The target is a helix-turn-helix domain-containing protein from Francisella, and the sequence used may represent a single domain of it. The binding site spans helices, strands and the loops between them, and the binder is an antibody Fv.

Target sequence: MKSKTQMILEHLQRGDTLSTWEAIQLYKSTRLPAVVKVLSNRGYQIENISPSKNRFGVYRLIKSKNNQTQH

Starting design: VH: QVQLQQSGPGLVKPSQTLSLTCAISGDSISSVGTDWNWIRQSPSRGLEWLGRIRLFFFWTNDYALSVKSRITINPDTSKNQFSLQLNSVTPEDTAVYYCARHQKSLEGYYYIWGQGTLVTVSS VL: DIQMTQSPSSLSASVGDRVTITCRASQTVSFFLAWYQQKPGKAPKLLIYASDKLQSGVPSRFSGSGSGTDFTLTISSLQPEDFATYYCQQNYTGYTFGQGTKVEIK

Backbone model:
């Protein structure tokens, strides 16, 4: 069974954006910023491109998978 | 099966507003992880992305810089449609206009296009 | 505003040939690059997304590669149904298309 973190990583690796609201609806993940933090600590470069960062996040992966950062 | 059906006039006079509608069947316009786009194609300019709307909790618009001052894209959730309005048209806006759907998913994503509408801007 | 330049603008090829089309962005678009096929009178059809990911239902003879500014679409063995015009599109910001590459029968 894939974790929510893995499903979110695979979403971002397709080149799609993911909002906080979409993560709840698509993956039942209520803590997208925490998942992004975990992925960032693993070396993935993820930016928040939200037009209203204080209201919700919208994330995308800046680079495709980086084999040097797999943990 | 998701389908996009376009409607709107094929002839518009210069300085007027070009208006097109894209009707959605087989999916909801409010479907999570879906972007609703307008794209046009002309011999002189090729393919041009004009803009999109998407639901990030609120409806959010992104417009191409070349048309940002003249374009509006709106959802109509009650009719399951979205629209394009392009103000102050000139003959350079003559093109085939497409609506297009992009959906996020774990199986990859789909890009579904309407049938295309030729809009001629002429006196 | 990111300009996308395709090379070549057109090419002639025979069935069975390996065909390579390139796309260069005026500034980095990371991996946010798609390839489309278009036949006359039809809407474009998505072939490749995220630089190198094959869209469902697209034959495996199509492949994409590249990141940053330089991208390639390859058709490993050209088939009769592959004679069409091909477009790249960046999805990073402003979402612009290349000018197209027409693939014609030799």
């Amino acid at each position: 069974m894939k974790s929510k973190t893995q499903m979110i990583l695979e979403h971002l690796q397709r080149g799609d954006t993911l909002s906080t609201w979409e993560a709840i609806q698509l993956y039942k993940s209520t803590r997208l910023p925490a998942v992004v933090k975990v992925l960032s600590n693993r070396g993935y470069q993820i930016e928040n491109i939200s037009p209203s960062k204080n209201r919700f996040g919208v994330y995308r992966l800046i680079k495709s998978k980086n084999n040097q950062t797999q943990h | 099966q998701v389908q996009l059906q376009q409607s709107g006039p094929g002839l518009v006079k210069p300085s007027q507003t070009l208006s097109l509608t894209c009707a959605i069947s087989g999916d909801s316009i409010s479907s999570v992880g879906t972007d609703w786009n307008w794209i046009r194609q002309s011999p002189s300019r090729g393919l041009e992305w004009l803009g999109r709307i998407r639901l990030f909790f609120f409806w959010t618009n992104d417009y191409a810089l070349s048309v940002k001052s003249r374009i509006t894209i709106n959802p109509d959730t009650s009719k399951n449609q979205f629209s394009l309005q392009l103000n102050s048209v000139t003959p350079e806006d003559t093109a085939v206009y497409y609506c297009a759907r992009h959906q996020k998913s774990l199986e990859g994503y789909y890009y579904i296009w309407g049938q295309g509408t030729l809009v001629t801007v002429s006196s | 505003d990111i300009q996308m330049t395709q090379s070549p603008s057109s090419l002639s090829a025979s069935v069975g040939d390996r065909v390579t089309i390139t796309c260069r962005a005026s500034q980095t678009v990371s991996f946010f690059l798609a390839w489309y096929q278009q036949k006359p009178g039809k809407a474009p059809k998505l072939l490749i997304y995220a630089s190198d990911k094959l869209q469902s239902g697209v034959p495996s003879r199509f492949s994409g590669s590249g990141s940053g500014t330089d991208f390639t679409l390859t058709i490993s063995s050209l088939q009769p149904e592959d004679f069409a015009t091909y477009y790249c599109q960046q999805n990073y910001t402003g979402y612009t298309f290349g000018q197209g590459t027409k693939v014609e029968i030799k």

Numbering is sequential along each chain and follows no antibody convention. At the outset, the heavy-chain CDR-H1 and CDR-H2 loops gather around target Trp21, Glu22 and Phe56, while CDR-H3 lies along Arg14, Asp16 and Thr17. The light chain covers Arg14, Gly15 and the stretch from Arg60 to Ser64. All structures and effects described here come from computation, not from experiment.

## Heavy-chain positions 106 and 109

The first candidate changes heavy-chain leucine 106 to arginine and tyrosine 109 to serine, and is predicted to bind more tightly than the starting design. Arg106 keeps the packing on target Tyr27 and reaches Met7 as well. Ser109 hydrogen-bonds to target Asp16, where the tyrosine only packed, although heavy-chain Phe56 loses touch with target Glu22. Either replacement could account for the gain, and both enter the working design.

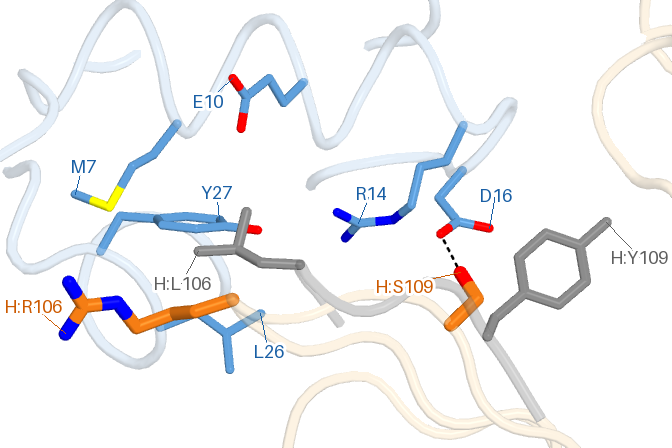
Heavy-chain leucine 106 to arginine and tyrosine 109 to serine near target Met7, Asp16 and Tyr27, with old side chains gray, new ones orange and target residues blue. The close-ups each come from a single predicted structure, whose polar contacts are dashed; the discussion ignores those that don't recur across predictions.

## Heavy-chain position 104

Changing heavy-chain lysine 104 to serine leaves predicted binding about the same. The lysine packs on target His11 and Asp16, hydrogen-bonds to Thr17 and forms a salt bridge with Glu22. Serine keeps only the Asp16 packing but hydrogen-bonds to Arg14 and Asp16, while heavy-chain Arg54 takes up a bond to Thr17. One polar network seems to compensate for the other, and the working design is unchanged.

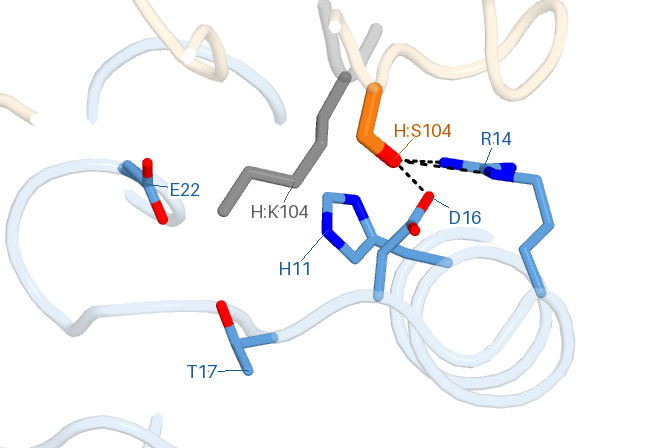
Heavy-chain lysine 104 to serine among target His11, Arg14, Asp16, Thr17 and Glu22.

## Heavy-chain 58 and light-chain 30

With heavy-chain phenylalanine 58 to aspartate and light-chain serine 30 to glutamate, the candidate is expected to be a weaker binder. Asp58 finds no lasting partner where the ring packed on target Phe56. Glu30 gives up the serine's hydrogen bond to the target Ile62 backbone and only grazes Ile62 and Lys63. Both carboxylates thus remove a contact without forming a useful new one, and neither is kept.

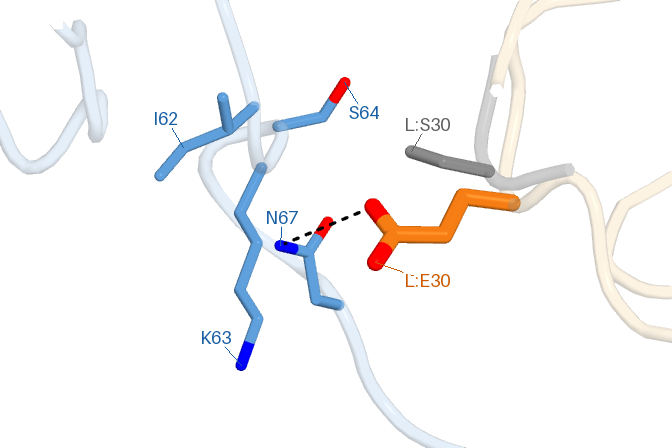
Light-chain serine 30 to glutamate beside target Ile62 and Lys63, with the old binder laid onto the new pose.

## Heavy-chain position 105

Heavy-chain serine 105 to glycine scores above the working design. The hydrogen bond to target Arg14 comes from the backbone, so it survives removal of the side chain. Elsewhere, heavy-chain Arg54 bonds to target Thr17, and heavy-chain Phe56 regains Glu22. Glycine's conformational freedom may let the loops settle more favorably, and the replacement is carried forward.

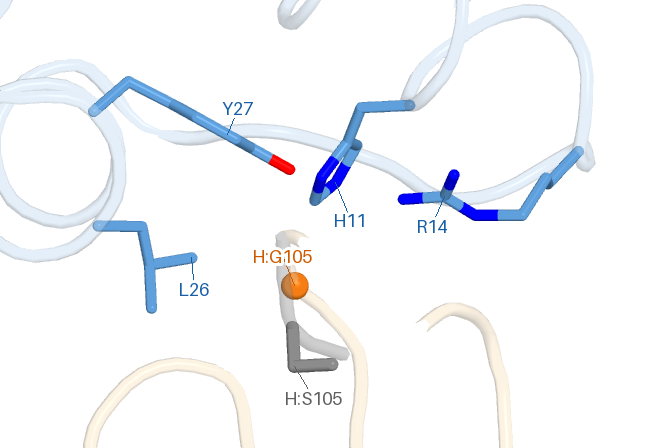
Heavy-chain serine 105 to glycine near target His11, Arg14 and Tyr27.

## Heavy-chain positions 108 and 109

Heavy-chain glycine 108 to valine, together with serine 109 to asparagine, gives a poorer predicted binder. The glycine brushes target Arg14, whereas valine holds no consistent contact. Asn109 lacks the serine's hydrogen bond to target Asp16, and heavy-chain Arg106 leaves Met7. The added bulk may disturb this part of CDR-H3, and both replacements are discarded.

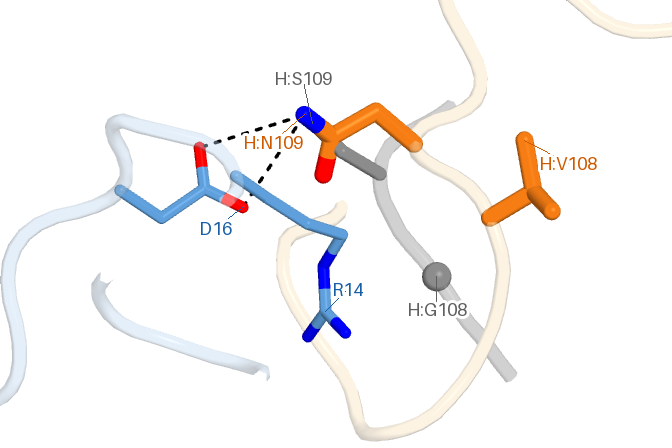
Heavy-chain glycine 108 to valine and serine 109 to asparagine beside target Arg14 and Asp16.

## Heavy-chain position 106

Returning heavy-chain arginine 106 to leucine makes little difference to predicted binding. Arginine packs here on target Met7, and leucine on both Met7 and Tyr27, so a nonpolar stretch of side chain appears sufficient. This hints that Ser109 contributed more to the first candidate's gain, although the loop has since changed. Arg106 stays.

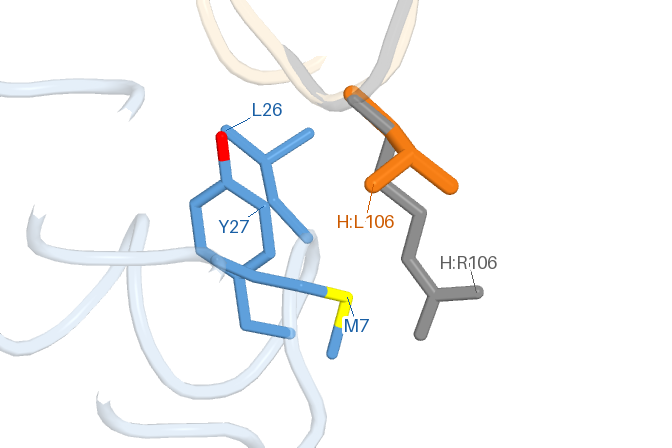
Heavy-chain arginine 106 to leucine near target Met7, Leu26 and Tyr27.

## Light-chain position 30

Light-chain serine 30 to histidine scores about level with the working design. The hydrogen bond to the target Ile62 backbone gives way to ring packing on the same residue. Either kind of contact seems acceptable, and the serine is retained.

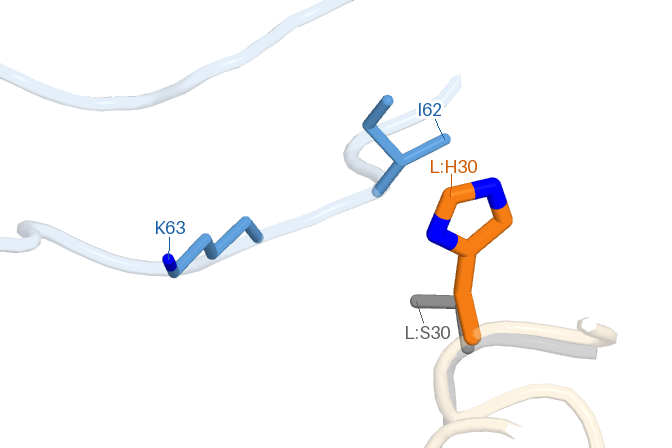
Light-chain serine 30 to histidine beside target Ile62 and Lys63.

## Light-chain positions 31 and 32

A candidate combining light-chain phenylalanine 31 to leucine and phenylalanine 32 to leucine is predicted to bind far more weakly. Phe31 spreads across target Gly15 and Leu61 through Ser64, but Leu31 merely skims Ile62 and Ser64. Leu32 keeps target Arg60 and loses Gly15. A new bond from the light-chain Asn91 backbone to Arg60 apparently cannot offset the lost aromatic surface, and the pair is rejected.

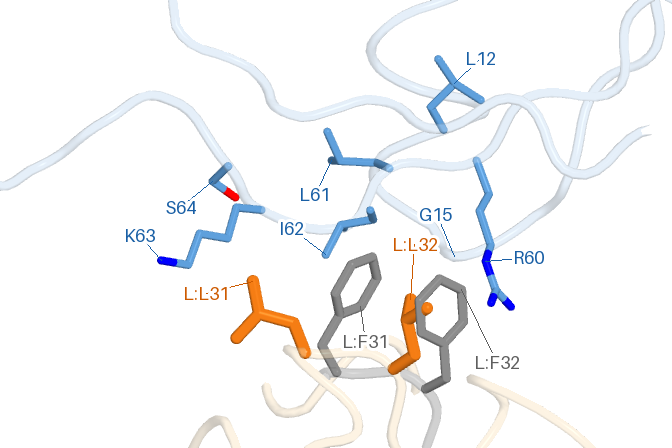
Light-chain phenylalanines 31 and 32 to leucine, with target Gly15 and Arg60 through Ser64.

## Heavy-chain positions 58 and 109

Heavy-chain phenylalanine 58 to tyrosine and serine 109 to glycine together score below the working design. Phe58, which now packs on target Arg55, gives way to a tyrosine that hydrogen-bonds to it. Glycine cannot supply the serine's bond to target Asp16, and heavy-chain Arg54 loses its bond to Thr17. These losses plausibly outweigh the new bond, and neither replacement is adopted.

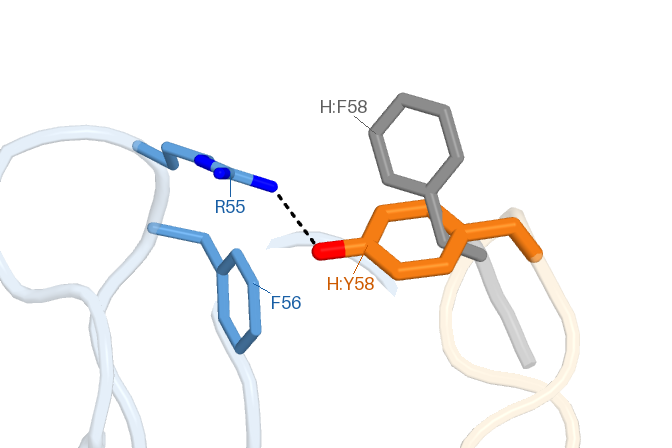
Heavy-chain phenylalanine 58 to tyrosine near target Arg55 and Phe56.

## Heavy-chain 104 and light-chain 32

Pairing heavy-chain lysine 104 to serine with light-chain phenylalanine 32 to leucine yields a better predicted binder. Ser104 again trades the lysine's links to target His11, Thr17 and Glu22 for hydrogen bonds to Arg14 and Asp16. Leu32 keeps target Gly15 and releases Arg60. The contacts do not clearly explain the gain, and the serine alone was neutral in an earlier background. Both join the working design, and the tolerance of Leu32 points to position 31 as the likelier cause of the double-leucine loss.

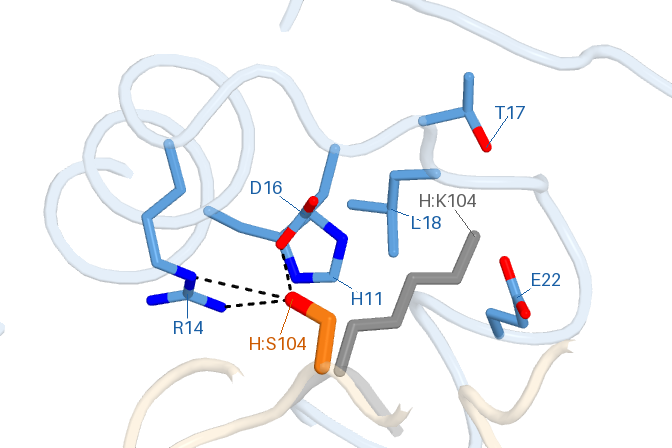
Heavy-chain lysine 104 to serine with target His11, Arg14, Asp16, Thr17 and Glu22.

## Light-chain positions 32 and 92

With light-chain leucine 32 to lysine and tyrosine 92 to tryptophan, the candidate is expected to be a much weaker binder. In the working design, Leu32 rests on target Gly15, while Tyr92 packs on Arg60 and bonds to it through its backbone. The candidate cannot be placed reliably on the target, so its contacts are unknown. Charge repulsion or crowding near Arg60 is conceivable, and both replacements are dropped.

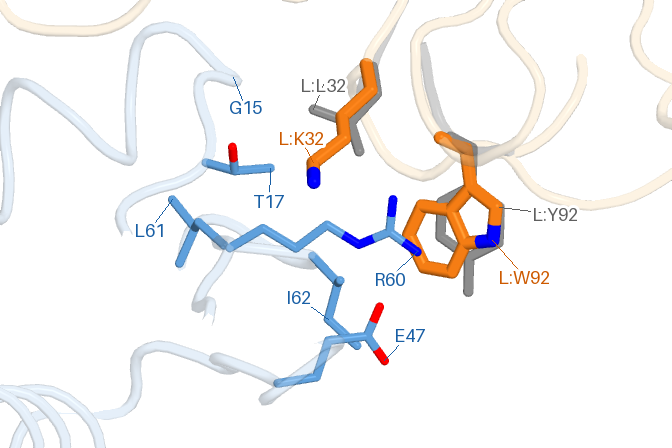
Light-chain leucine 32 to lysine and tyrosine 92 to tryptophan near target Gly15 and Arg60, with the variant laid onto the earlier design's pose.

## Heavy-chain positions 56 and 109

Heavy-chain phenylalanine 56 to tyrosine with serine 109 to proline is predicted to bind about as tightly as the working design. Tyr56 preserves the packing on target Ser19, Glu22, Phe56 and Val58 and adds hydrogen bonds to Thr17 and Ser19. Ser109 now only brushes the target, so proline has little to lose directly. Heavy-chain Arg54 gains a salt bridge with target Glu22, but heavy-chain His102 loses its bond to Asp16, and Arg106 lets go of Met7 and Leu26. Gains and losses seem to cancel, and the working design stands.

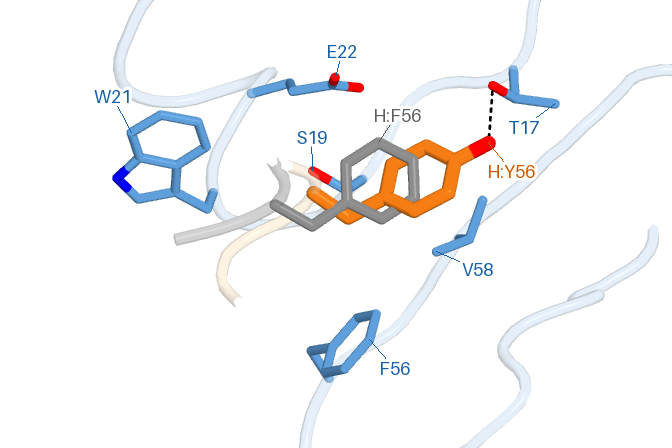
Heavy-chain phenylalanine 56 to tyrosine among target Thr17, Ser19, Glu22, Phe56 and Val58.

## Light-chain position 53

For light-chain lysine 53 to asparagine, predicted binding is essentially unchanged. The shorter side chain scarcely reaches target Gln13, on which the lysine packs, while the heavy-chain Gly105 backbone gains a bond to target Tyr27. The Gln13 contact appears dispensable, but the replacement is not taken up.

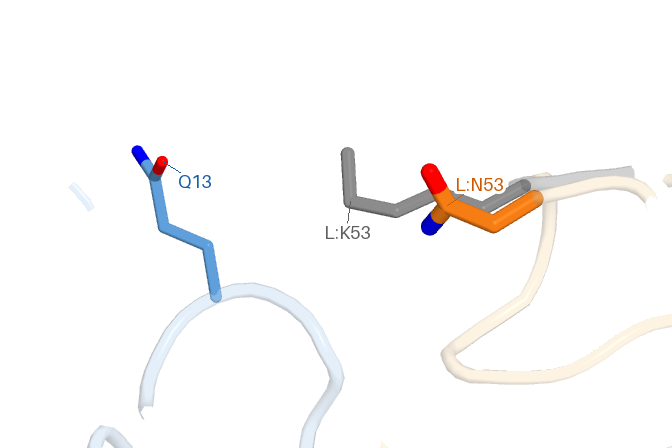
Light-chain lysine 53 to asparagine beside target Gln13.

## Heavy-chain positions 57 and 104

Heavy-chain phenylalanine 57 to proline plus serine 104 to threonine makes a poorer predicted binder. Proline still packs on target Trp21, and threonine keeps the bonds to Arg14 and Asp16 while adding packing on His11. Heavy-chain Arg54 also forms a salt bridge with target Glu22. These contacts leave the decline unexplained, though proline's smaller surface or rigid backbone may contribute. The pair is set aside.

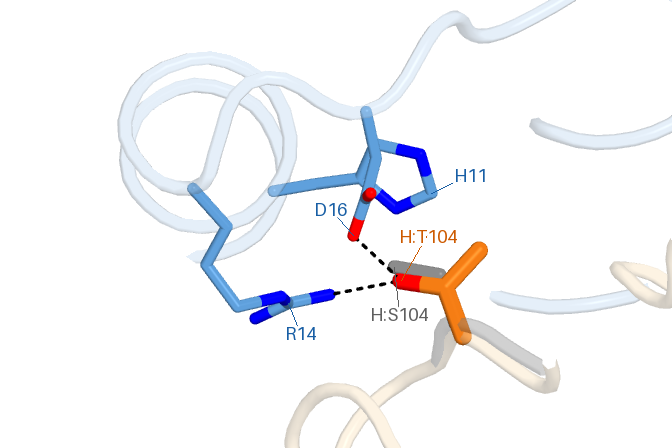
Heavy-chain serine 104 to threonine near target His11, Arg14 and Asp16.

## Heavy-chain 55 and light-chain 49

The candidate carrying heavy-chain leucine 55 to alanine and light-chain tyrosine 49 to proline scores far below the working design. Alanine loses the leucine's packing on target Trp21, and proline hardly meets Arg14, against which the tyrosine rested. The binder shifts, and light-chain Phe31 leaves target Gly15. Weakening two separate supports, one of them in the framework, probably unseats the interface, and neither replacement is kept.

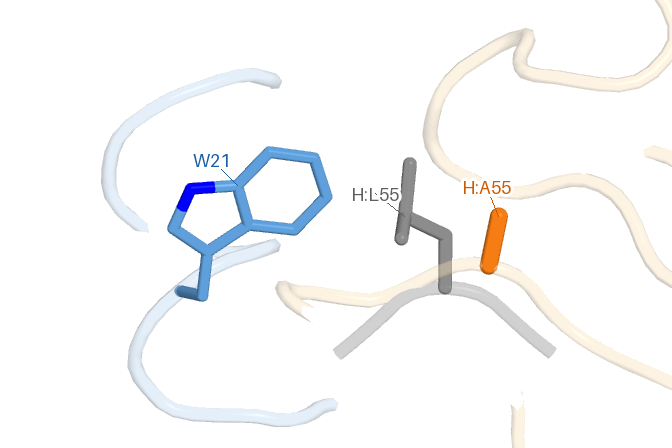
Heavy-chain leucine 55 to alanine beside target Trp21.

## The resulting design and the target's preferences

The best design carries heavy-chain Ser104, Gly105, Arg106 and Ser109 with light-chain Leu32. Its interface is modelled with confidence, and it is predicted to bind far more tightly than the starting design.

Final design: VH: QVQLQQSGPGLVKPSQTLSLTCAISGDSISSVGTDWNWIRQSPSRGLEWLGRIRLFFFWTNDYALSVKSRITINPDTSKNQFSLQLNSVTPEDTAVYYCARHQSGREGSYYIWGQGTLVTVSS VL: DIQMTQSPSSLSASVGDRVTITCRASQTVSFLLAWYQQKPGKAPKLLIYASDKLQSGVPSRFSGSGSGTDFTLTISSLQPEDFATYYCQQNYTGYTFGQGTKVEIK

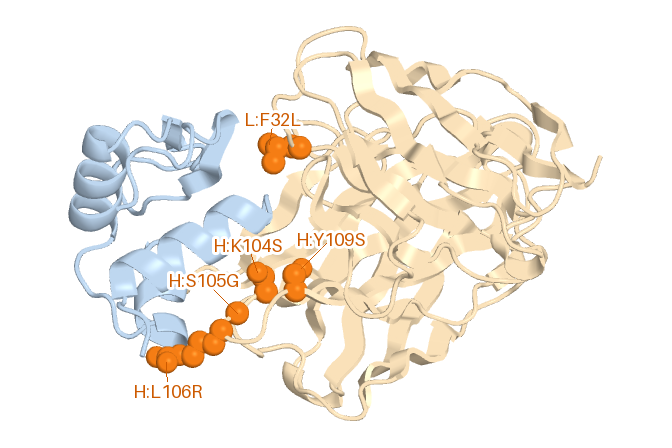
The whole final complex, with the target pale blue, the binder pale orange and side chains that differ from the start as orange spheres.

The predictions favor large nonpolar side chains on either side of a compact, polar center. On one side, heavy-chain Val32, Leu55 and Phe57 cover target Trp21, and an aromatic ring at heavy-chain 56 lies over Ser19, Glu22, Phe56 and Val58. On the other, light-chain Phe31 spans target Gly15, Leu61 and Ile62, while light-chain Tyr49 and Tyr92 support Arg14 and Arg60. Leucine suffices at light-chain 32, and serine or histidine at 30.

At the center, target Arg14 and Asp16 are best served in these models by small hydrogen-bonding partners, namely heavy-chain Ser104 and the Gly105 backbone, assisted by His102. Serine is a reasonable choice at heavy-chain 109, although its direct contact fades, and either arginine or leucine at 106 can cover target Met7 and Tyr27.

The predictions disfavor shrinking light-chain Phe31 or heavy-chain Leu55, placing proline at light-chain 49 or heavy-chain 57, and enlarging heavy-chain Gly108. They also count against acidic residues at heavy-chain 58 and light-chain 30, and against lysine at light-chain 32 with tryptophan at 92. Each of these cautions rests on paired replacements, so the blame attached to any single position remains an inference.